# Antibody variants against the stationary phase growth adaptation protein

Target, the stationary phase growth adaptation protein: MLDEVMQWKAFEAEDGTIFDLSFLDAKKVTYTHSFAGKPDVSYDFWVTYSCHCFTKDYPHQSEAEQQALAYVSPKETRPFCQQRYILARQHLCQIVENLASAEYTITDAGYGSYITAKVLTDDGETVWYHVPFRVYRERKKYRLHVLSAYPAPERRGGGKIGFFKIAYNLRMGKPLPSNPHK

Starting antibody Fv, numbered sequentially along each chain: VH: QVQLQQSGPRLVRPSQTLSLTCAISGDSISDTIPYWSWIRQSPSRGLEWLGRTAGISGGINDYAVSVKSRITVNPDTSRNQFTLQLNSVTPEDTALYYCAKENYRFDSGGFYIAYWGQGTLVTVSS VL: QSALTQPASVSGSPGQSITISCTGTSSKLRRLDSLSWYQQHPDKAPKVLLYEVSKRPSGVSSRFSGSKSGNTASLTISGLQAEDQADYHCSSSAGVDEWVFGGGTKLTVL

Computed backbone of the complex, before any changes:
């Protein structure tokens, strides 16, 4: 993706409200693997976010509502979703920047993708905030693309994969690790 | 039942820092979605929302433009409370101060101010 | 300074219905999808009556209802009672990171 979005334009609602999206601009993130008695190994990824992180096409929306919410990106036009925007604003970058942390379990999501999830709570209600992503090598640069970010009532299952195993295999040109659900 | 109990000094000198505390019972500041807010009320300006904290590590705080340079709202998870600091106060900061909880709506993605503390009248005067 | 305009006062008799308006005047306040209403009795903290225009929290009487049309939201109180005498405030999100309040409306029950 030479064409992945570097900077997201704010969404302007029909009523003139401006929703800043610059927190999802492309950025370099370093993940450091530490070893006892050895030098650290660092993995630099250029991280990009899909418009699916803040848009959602709902079947109940009228054509007028979809047009009022239309967000034009380089690859597609999708309705802006305040629910996804609010969750991404508070949680998404922290999760992605800390994917190597023991806090986040990464699982094989199939089709060459991986997924993690964070439980979110308020007033006795819980949802799982899912963050599917892919990694790839472009020339000598490593890329991490966040495919979407969405709440769901249940955590999506799948076989566990270590982040640094993903990063190592990508660096060495090995097949990306897989763990089909059993 | 969520209850918000406020404490702090009621008289503050000009140029000093106004500090208030809001203790939470029947709920947890460690919840990952709600906001915890400060709002003030005066006869000349009515109700003014001042700012809020998400209560989580690395969460985003939001502050009203009018006070953004002087305000800090901090969570204290170990004591299940949050605080207001308003620096460099003047007599114009005299008001009845409320803490509040903003509940999140998963179906809409919106917030609303669901619970209010009892209020603390703070006078700024020499 | 508020971009939400409310009448300073309204009055009604017991049993009547009354309506309090809240009008957004800035570009950030035209949708009013987040519009909330708060009741405040003398010397008490505000209490939420409605959120997201017309939604009622548990424990709030169905006598309180809300609507919007264009940039104006309305709180309607039916079957007016003496206990309804209070100040009423509207509030709306101004973007996603700030709330604004209307100037408030004093309701007198005669």
């Amino acid at each position: 993706m030479l064409d992945e979005v570097m900077q997201w334009k704010a969404f302007e609602a029909e009523d003139g409200t401006i929703f800043d999206l610059s927190f999802l601009d492309a950025k370099k993130v370093t993940y450091t693997h530490s070893f006892a008695g050895k030098p650290d190994v660092s993995y630099d990824f250029w991280v990009t976010y899909s418009c699916h992180c803040f848009t959602k096409d709902y079947p109940h929306q009228s054509e007028a509502e979809q047009q009022a919410l239309a967000y034009v990106s380089p690859k597609e036009t999708r309705p802006f979703c305040q629910q996804r925007y609010i969750l991404a604003r508070q949680h998404l970058c922290q999760i992605v920047e800390n994917l190597a942390s023991a806090e986040y379990t990464i699982t094989d999501a199939g089709y060459g993708s991986y997924i993690t999830a964070k439980v979110l709570t308020d007033d006795g209600e819980t949802v799982w905030y899912h963050v599917p992503f892919r990694v790839y090598r472009e020339r000598k640069k490593y890329r991490l693309h966040v495919l979407s970010a969405y709440p769901a009532p249940e955590r999506r299952g799948g076989g566990k994969i270590g982040f640094f195993k993903i990063a190592y295999n990508l660096r060495m040109g090995k097949p990306l690790p897989s763990n089909p659900h059993k | 039942q969520v209850q918000l109990q406020q404490s702090g000094p009621r008289l503050v000198r000009p140029s000093q820092t106004l500090s208030l505390t809001c203790a939470i019972s029947g709920d947890s500041i460690s919840d990952t979605i709600p906001y915890w807010s400060w709002i003030r009320q005066s006869p000349s300006r009515g109700l003014e929302w001042l700012g809020r904290t998400a209560g989580i590590s690395g969460g985003i705080n939001d502050y009203a433009v009018s006070v953004k340079s002087r305000i800090t709202v901090n969570p204290d998870t170990s004591r299940n409370q949050f605080t207001l600091q308003l620096n460099s106060v003047t007599p114009e900061d005299t008001a009845l101060y409320y803490c509040a909880k903003e509940n999140y709506r998963f179906d809409s993605g919106g917030f609303y101010i669901a619970y209010w503390g009892q209020g603390t009248l703070v006078t700024v005067s020499s | 300074q508020s971009a939400l305009t409310q009448p300073a006062s309204v009055s009604g008799s017991p049993g009547q219905s009354i309506t309090i308006s809240c009008t957004g005047t800035s570009s950030k306040l035209r949708r009013l999808d987040s519009l909330s209403w708060y009741q405040q009795h003398p010397d008490k903290a505000p209490k939420v009556l409605l959120y997201e225009v017309s939604k009622r929290p548990s424990g709030v009487s169905s006598r309180f209802s809300g609507s919007k049309s264009g940039n104006t939201a309305s709180l309607t109180i039916s079957g007016l009672q003496a206990e309804d005498q209070a100040d009423y405030h509207c509030s709306s999100s101004a973007g996603v990171d700030e709330w604004v309040f209307g100037g408030g409306t004093k309701l007198t029950v005669l």

All structures and outcomes here are computed predictions, and none has been measured.

## CDR-H3 and CDR-H2

Problem: What happens when VH G110Y puts a tyrosine into CDR-H3?

Solution: Predicted affinity decreases, and the starting design remains the current lead. VH G110 only grazes target Q82, and the variant cannot be placed reliably on the target. The loop, with its present sequence, may accommodate a large ring poorly.

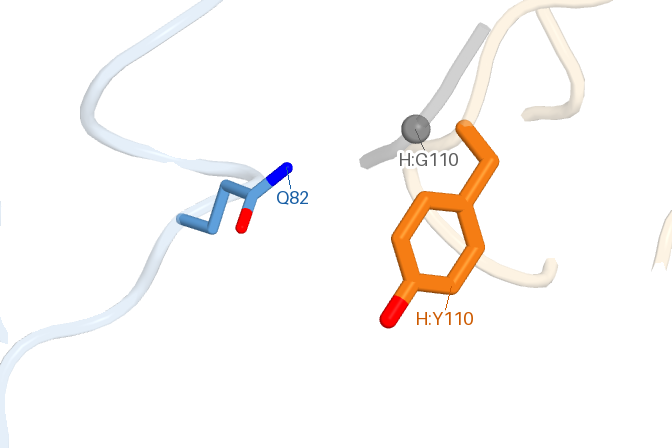
VH G110Y near target Q82, with the old side chain in gray, the new one in orange and target residues in blue. Only one of the repeated predictions is pictured each time, with dashes for its possible hydrogen bonds; only those that persist from model to model count as bonds in the text.

Problem: How does VH I56V/N103G compare with the current lead?

Solution: It is predicted to bind worse and is dropped. VH I56 makes only marginal contact with target H91, as VH N103 does with target D122 and D123. The variant's binding mode is uncertain, and these faint contacts do not reveal which change is responsible.

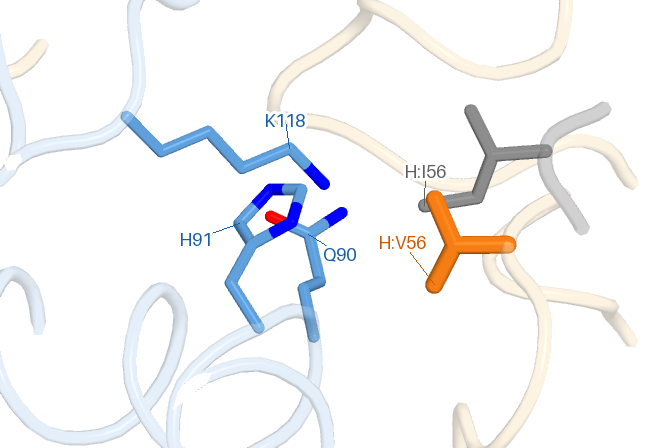
VH I56V with target Q90, H91 and K118.

Problem: What does VH F106N do in CDR-H3?

Solution: This change is expected to reduce affinity, so the lead stands. VH F106 rests against target E125 and V127, while its backbone hydrogen-bonds to target Q83. No dependable complex emerges with asparagine, whose small polar amide is probably a poor partner for the nonpolar valine.

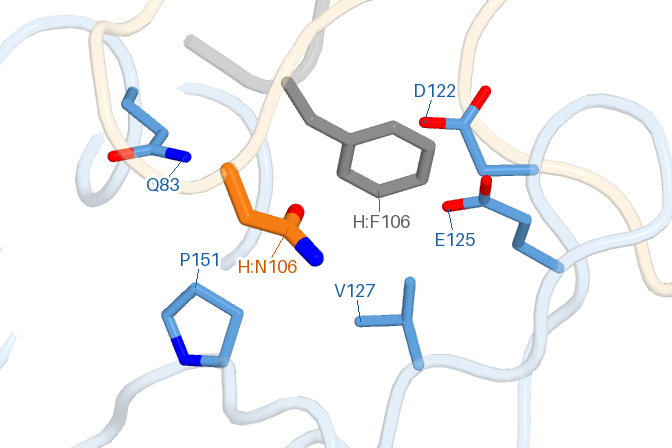
VH F106N with target Q83, E125, V127 and P151.

Problem: How does the combination VH F106L/G110Y fare?

Solution: Predicted affinity increases, and this variant becomes the current lead. VH L106 keeps the backbone hydrogen bond to target Q83 and the contact with V127, but leaves E125. VH Y110 only brushes target Q82. Nearby, VH Y104 trades a hydrogen bond with target D122 for one with the backbone of Q83.

Since VH G110Y alone is expected to hurt, leucine makes the difference when tyrosine is present, perhaps by staying nonpolar while taking less room. Whether tyrosine adds anything alongside it is unknown.

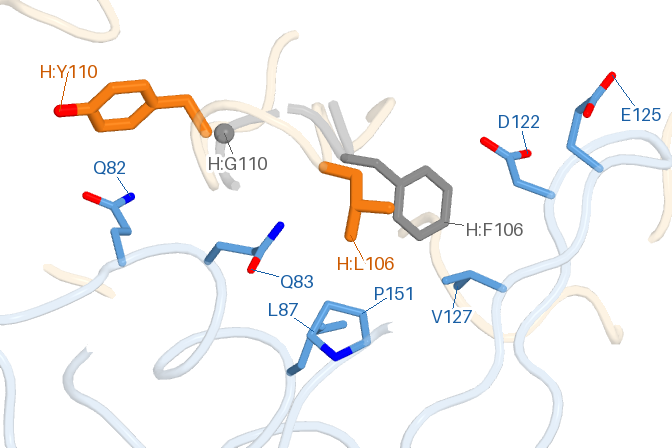
VH F106L/G110Y with target Q82, Q83, E125 and V127.

## CDR-H2, CDR-H1 and CDR-L1

Problem: What is the effect of VH G58R in CDR-H2?

Solution: The variant is predicted to bind far worse and is set aside. VH G58 lies just within reach of target Q94, and with arginine the antibody has no trustworthy placement. The loop may lack room for a long, charged side chain, or may need a backbone shape that glycine adopts easily.

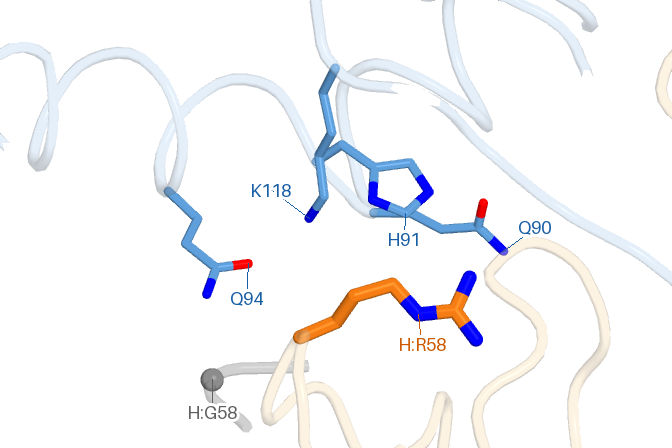
VH G58R, overlaid on the lead's pose, with target Q90, H91, Q94 and K118.

Problem: What if that change has a partner in CDR-H1, as in VH P34A/G58R?

Solution: Predicted affinity again decreases sharply, and neither change is kept. VH P34 sits against target D122 in the lead, but the variant's contacts cannot be read reliably. Because VH G58R is so costly alone, this pair says little about the proline.

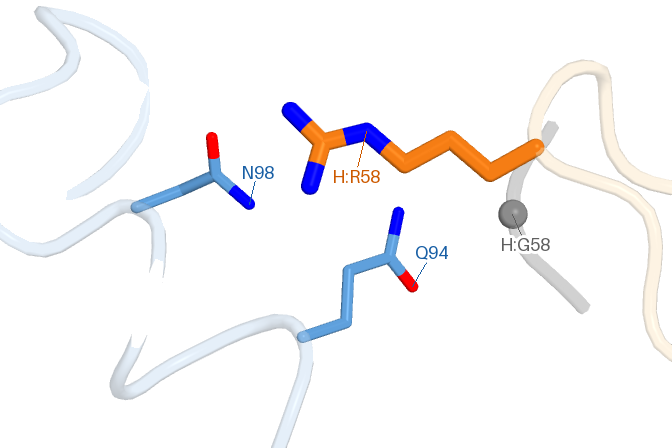
VH G58R in the paired variant, overlaid on the lead's pose, with target Q94 and N98.

Problem: What follows when VH D31S removes a negative charge from CDR-H1?

Solution: Predicted affinity is essentially unchanged, and the lead keeps its aspartate. VH D31 touches target T121 and D122 and hydrogen-bonds to T121 and the backbone of D123. Serine retains only a glancing contact with T121. Relief from repulsion by the acidic target D122 may offset the lost bonds.

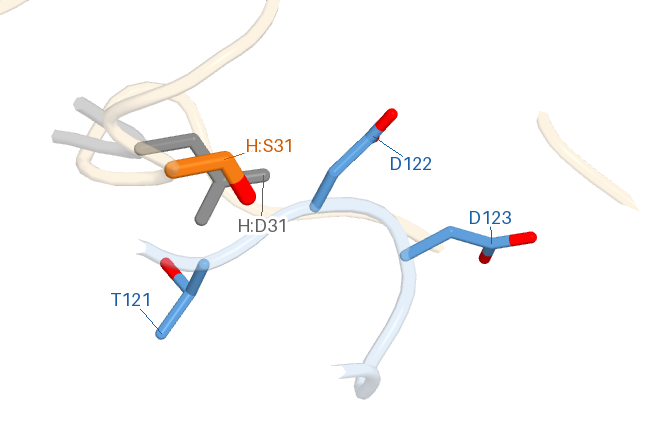
VH D31S with target T121, D122 and D123.

Problem: How does VH I60F/VL S27H perform?

Solution: The pair is expected to hurt badly and is not carried forward. VH I60 leans on target R89, whereas VL S27 scarcely reaches target D15. The variant yields no convincing arrangement. Crowding by either new ring is plausible, but their effects cannot be separated.

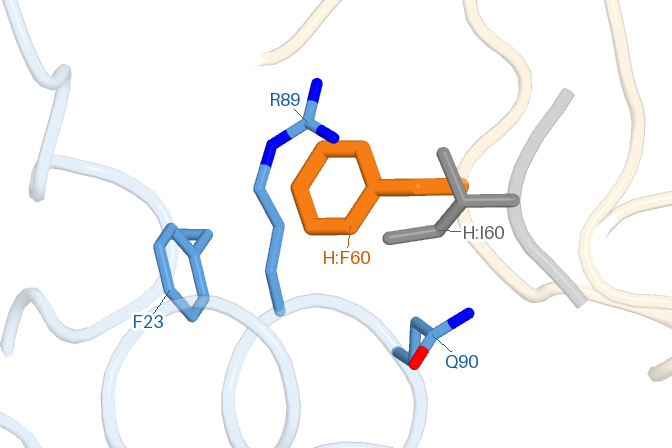
VH I60F with target F23, R89 and Q90.

## The target strand at L120 and the wider interface

Problem: What results from VH I33L/VL L29N?

Solution: Predicted affinity increases greatly, and both changes enter the current lead. Like the isoleucine before it, VH L33 lies against target L120, T121 and D122 and forms a main-chain hydrogen bond with the backbone of T121. VL position 29 has no consistent target contact before or after.

The contacts therefore do not explain the gain. Leucine branches farther from the backbone and may fit the strand better, or asparagine may influence CDR-L1, but neither can take sole credit.

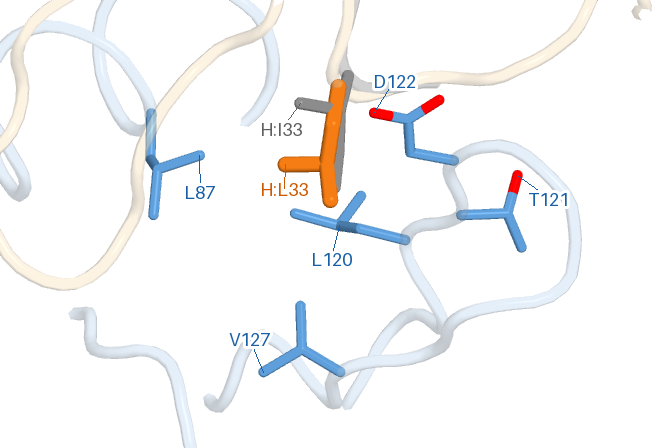
VH I33L with target L87, L120, T121 and D122.

Problem: Where does VH F111V/VL R31N stand against the current lead?

Solution: It is predicted to bind much worse, leaving the lead in place. VH F111 covers I86 on a target helix, and VL R31 forms a salt bridge with target D15. The variant's placement is unreliable. Valine offers less nonpolar surface and asparagine has no charge, so either loss, or both, could matter.

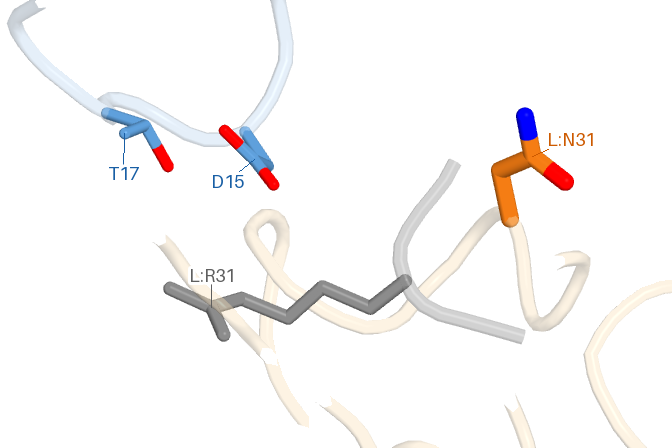
VL R31N, overlaid on the lead's pose, with target D15 and T17.

Problem: What does VH T32V/G59T do?

Solution: These changes are expected to reduce affinity substantially, and both are discarded. VH T32 hydrogen-bonds to the backbone of target T121 through both its own backbone and its hydroxyl. Valine still touches target H91 and L120 and adds a backbone bond to Q90, but loses both bonds to T121. Neighboring VH D31 also lets go of target T121.

The missing hydroxyl is a plausible cause. However, VH T59 loses glycine's faint contact with target Q90 and may strain CDR-H2.

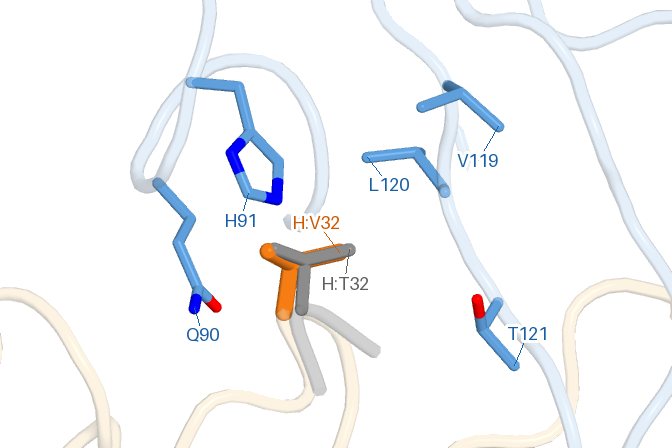
VH T32V with target Q90, H91, L120 and T121.

Problem: How do the adjacent changes VH T32S/L33F affect the design?

Solution: Predicted affinity decreases steeply, so the lead is retained. VH S32 stays against target L120, and VH F33 reaches target L87 in addition to leucine's partners. Yet both positions lose their hydrogen bonds to target T121, even though serine has a hydroxyl. The larger ring may displace the loop, or threonine's methyl group may be needed to position it.

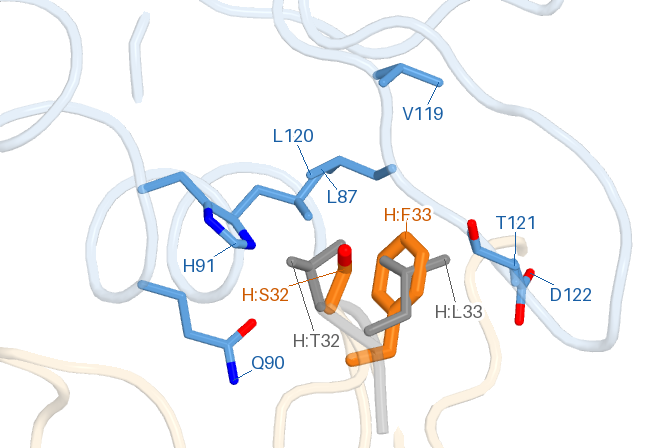
VH T32S/L33F with target L87, H91, L120 and T121.

Problem: And what about VH L33V alone?

Solution: The variant is predicted to bind far worse, and leucine stays. Valine still meets target L120 and D122 but loses contact with T121, including the backbone hydrogen bond. VH D31 also loses packing against target T121 and D122. This single change suggests that a shorter side chain, branched close to the backbone, holds the loop less well against the strand.

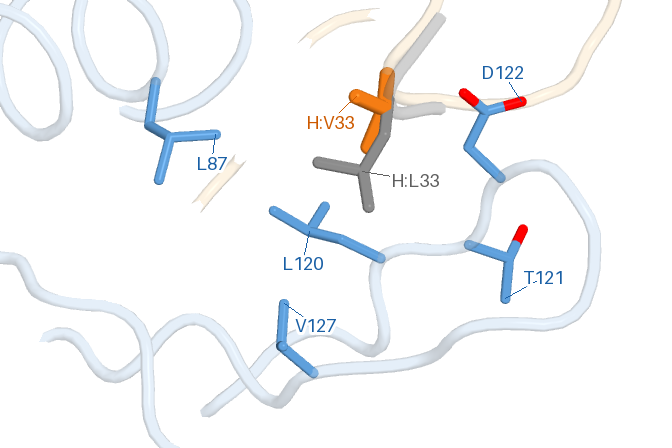
VH L33V with target L120, T121, D122 and V127.

## CDR-H3 and the target helix around I86

Problem: What happens when VH Y104F removes a hydroxyl?

Solution: The change is expected to enhance affinity and joins the current lead. Both rings nestle against target Q83, I86 and L87. Phenylalanine gives up tyrosine's hydrogen bond to the Q83 backbone, while VH L106 gains contact with target P151. In this largely nonpolar spot, that bond may not repay the cost of stripping water from the hydroxyl.

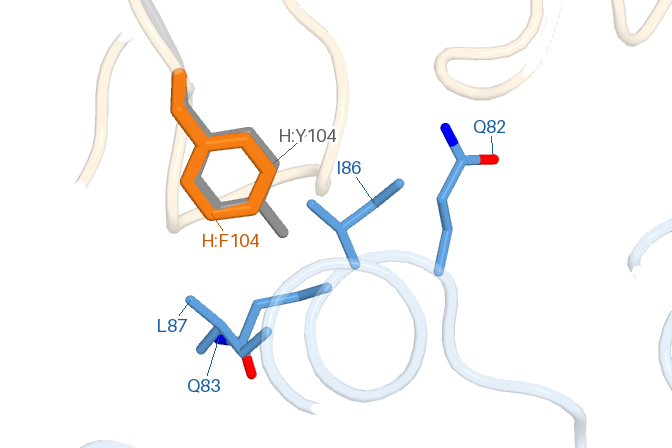
VH Y104F with target Q82, Q83, I86 and L87.

Problem: What is the effect of introducing a charge with VH L106D?

Solution: Predicted affinity decreases markedly, and the change is rejected. VH L106 lies against target V127 and P151. With aspartate, the antibody is modelled in a different pose, where VH D106 forms salt bridges with target K56, R78 and R84. Those bridges do not signal an improvement. More likely, a charge suits the original nonpolar patch poorly, which agrees with the asparagine result.

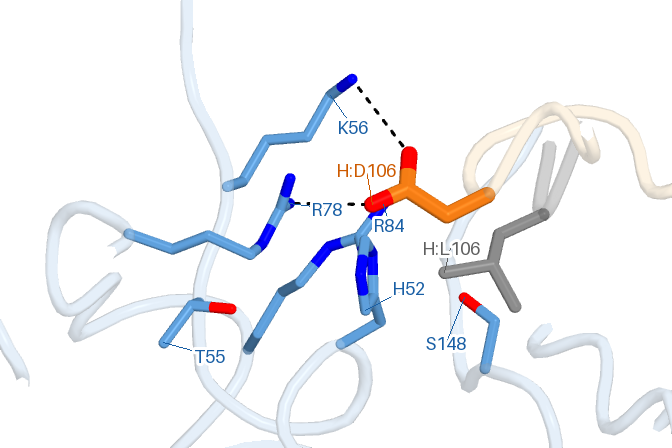
VH L106D, with the lead overlaid on the variant's pose, near target H52, K56, R78 and R84.

## The whole interface

The best design carries VH I33L/Y104F/F106L/G110Y and VL L29N. It is predicted to bind far better than the start, and its interface is modelled with confidence.

Its sequence: VH: QVQLQQSGPRLVRPSQTLSLTCAISGDSISDTLPYWSWIRQSPSRGLEWLGRTAGISGGINDYAVSVKSRITVNPDTSRNQFTLQLNSVTPEDTALYYCAKENFRLDSGYFYIAYWGQGTLVTVSS VL: QSALTQPASVSGSPGQSITISCTGTSSKNRRLDSLSWYQQHPDKAPKVLLYEVSKRPSGVSSRFSGSKSGNTASLTISGLQAEDQADYHCSSSAGVDEWVFGGGTKLTVL

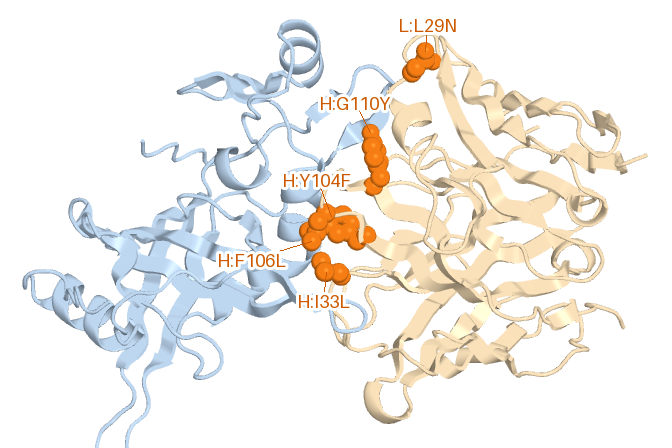
The final complex, with the target in pale blue, the binder in pale orange and side chains that differ from the start as orange spheres.

The predictions favor a CDR-H1 that hydrogen-bonds to the backbone of target T121 and covers L120, with threonine at VH 32 and leucine at VH 33. Every variant seen to lose these backbone bonds is expected to bind much worse. VH 31 is more tolerant, accepting aspartate or serine.

In CDR-H3, they favor nonpolar side chains: phenylalanine at VH 104 against target I86 and L87, and leucine at VH 106 against target V127 and P151. Polar or acidic residues at VH 106 are best avoided, and VH Y110 is supported only alongside VH L106.

Elsewhere, the predictions favor glycine over arginine at VH 58. On the weaker evidence of paired changes, they also favor keeping aliphatic VH I60 beside target R89, aromatic VH F111 on target I86, and positively charged VL R31 near target D15.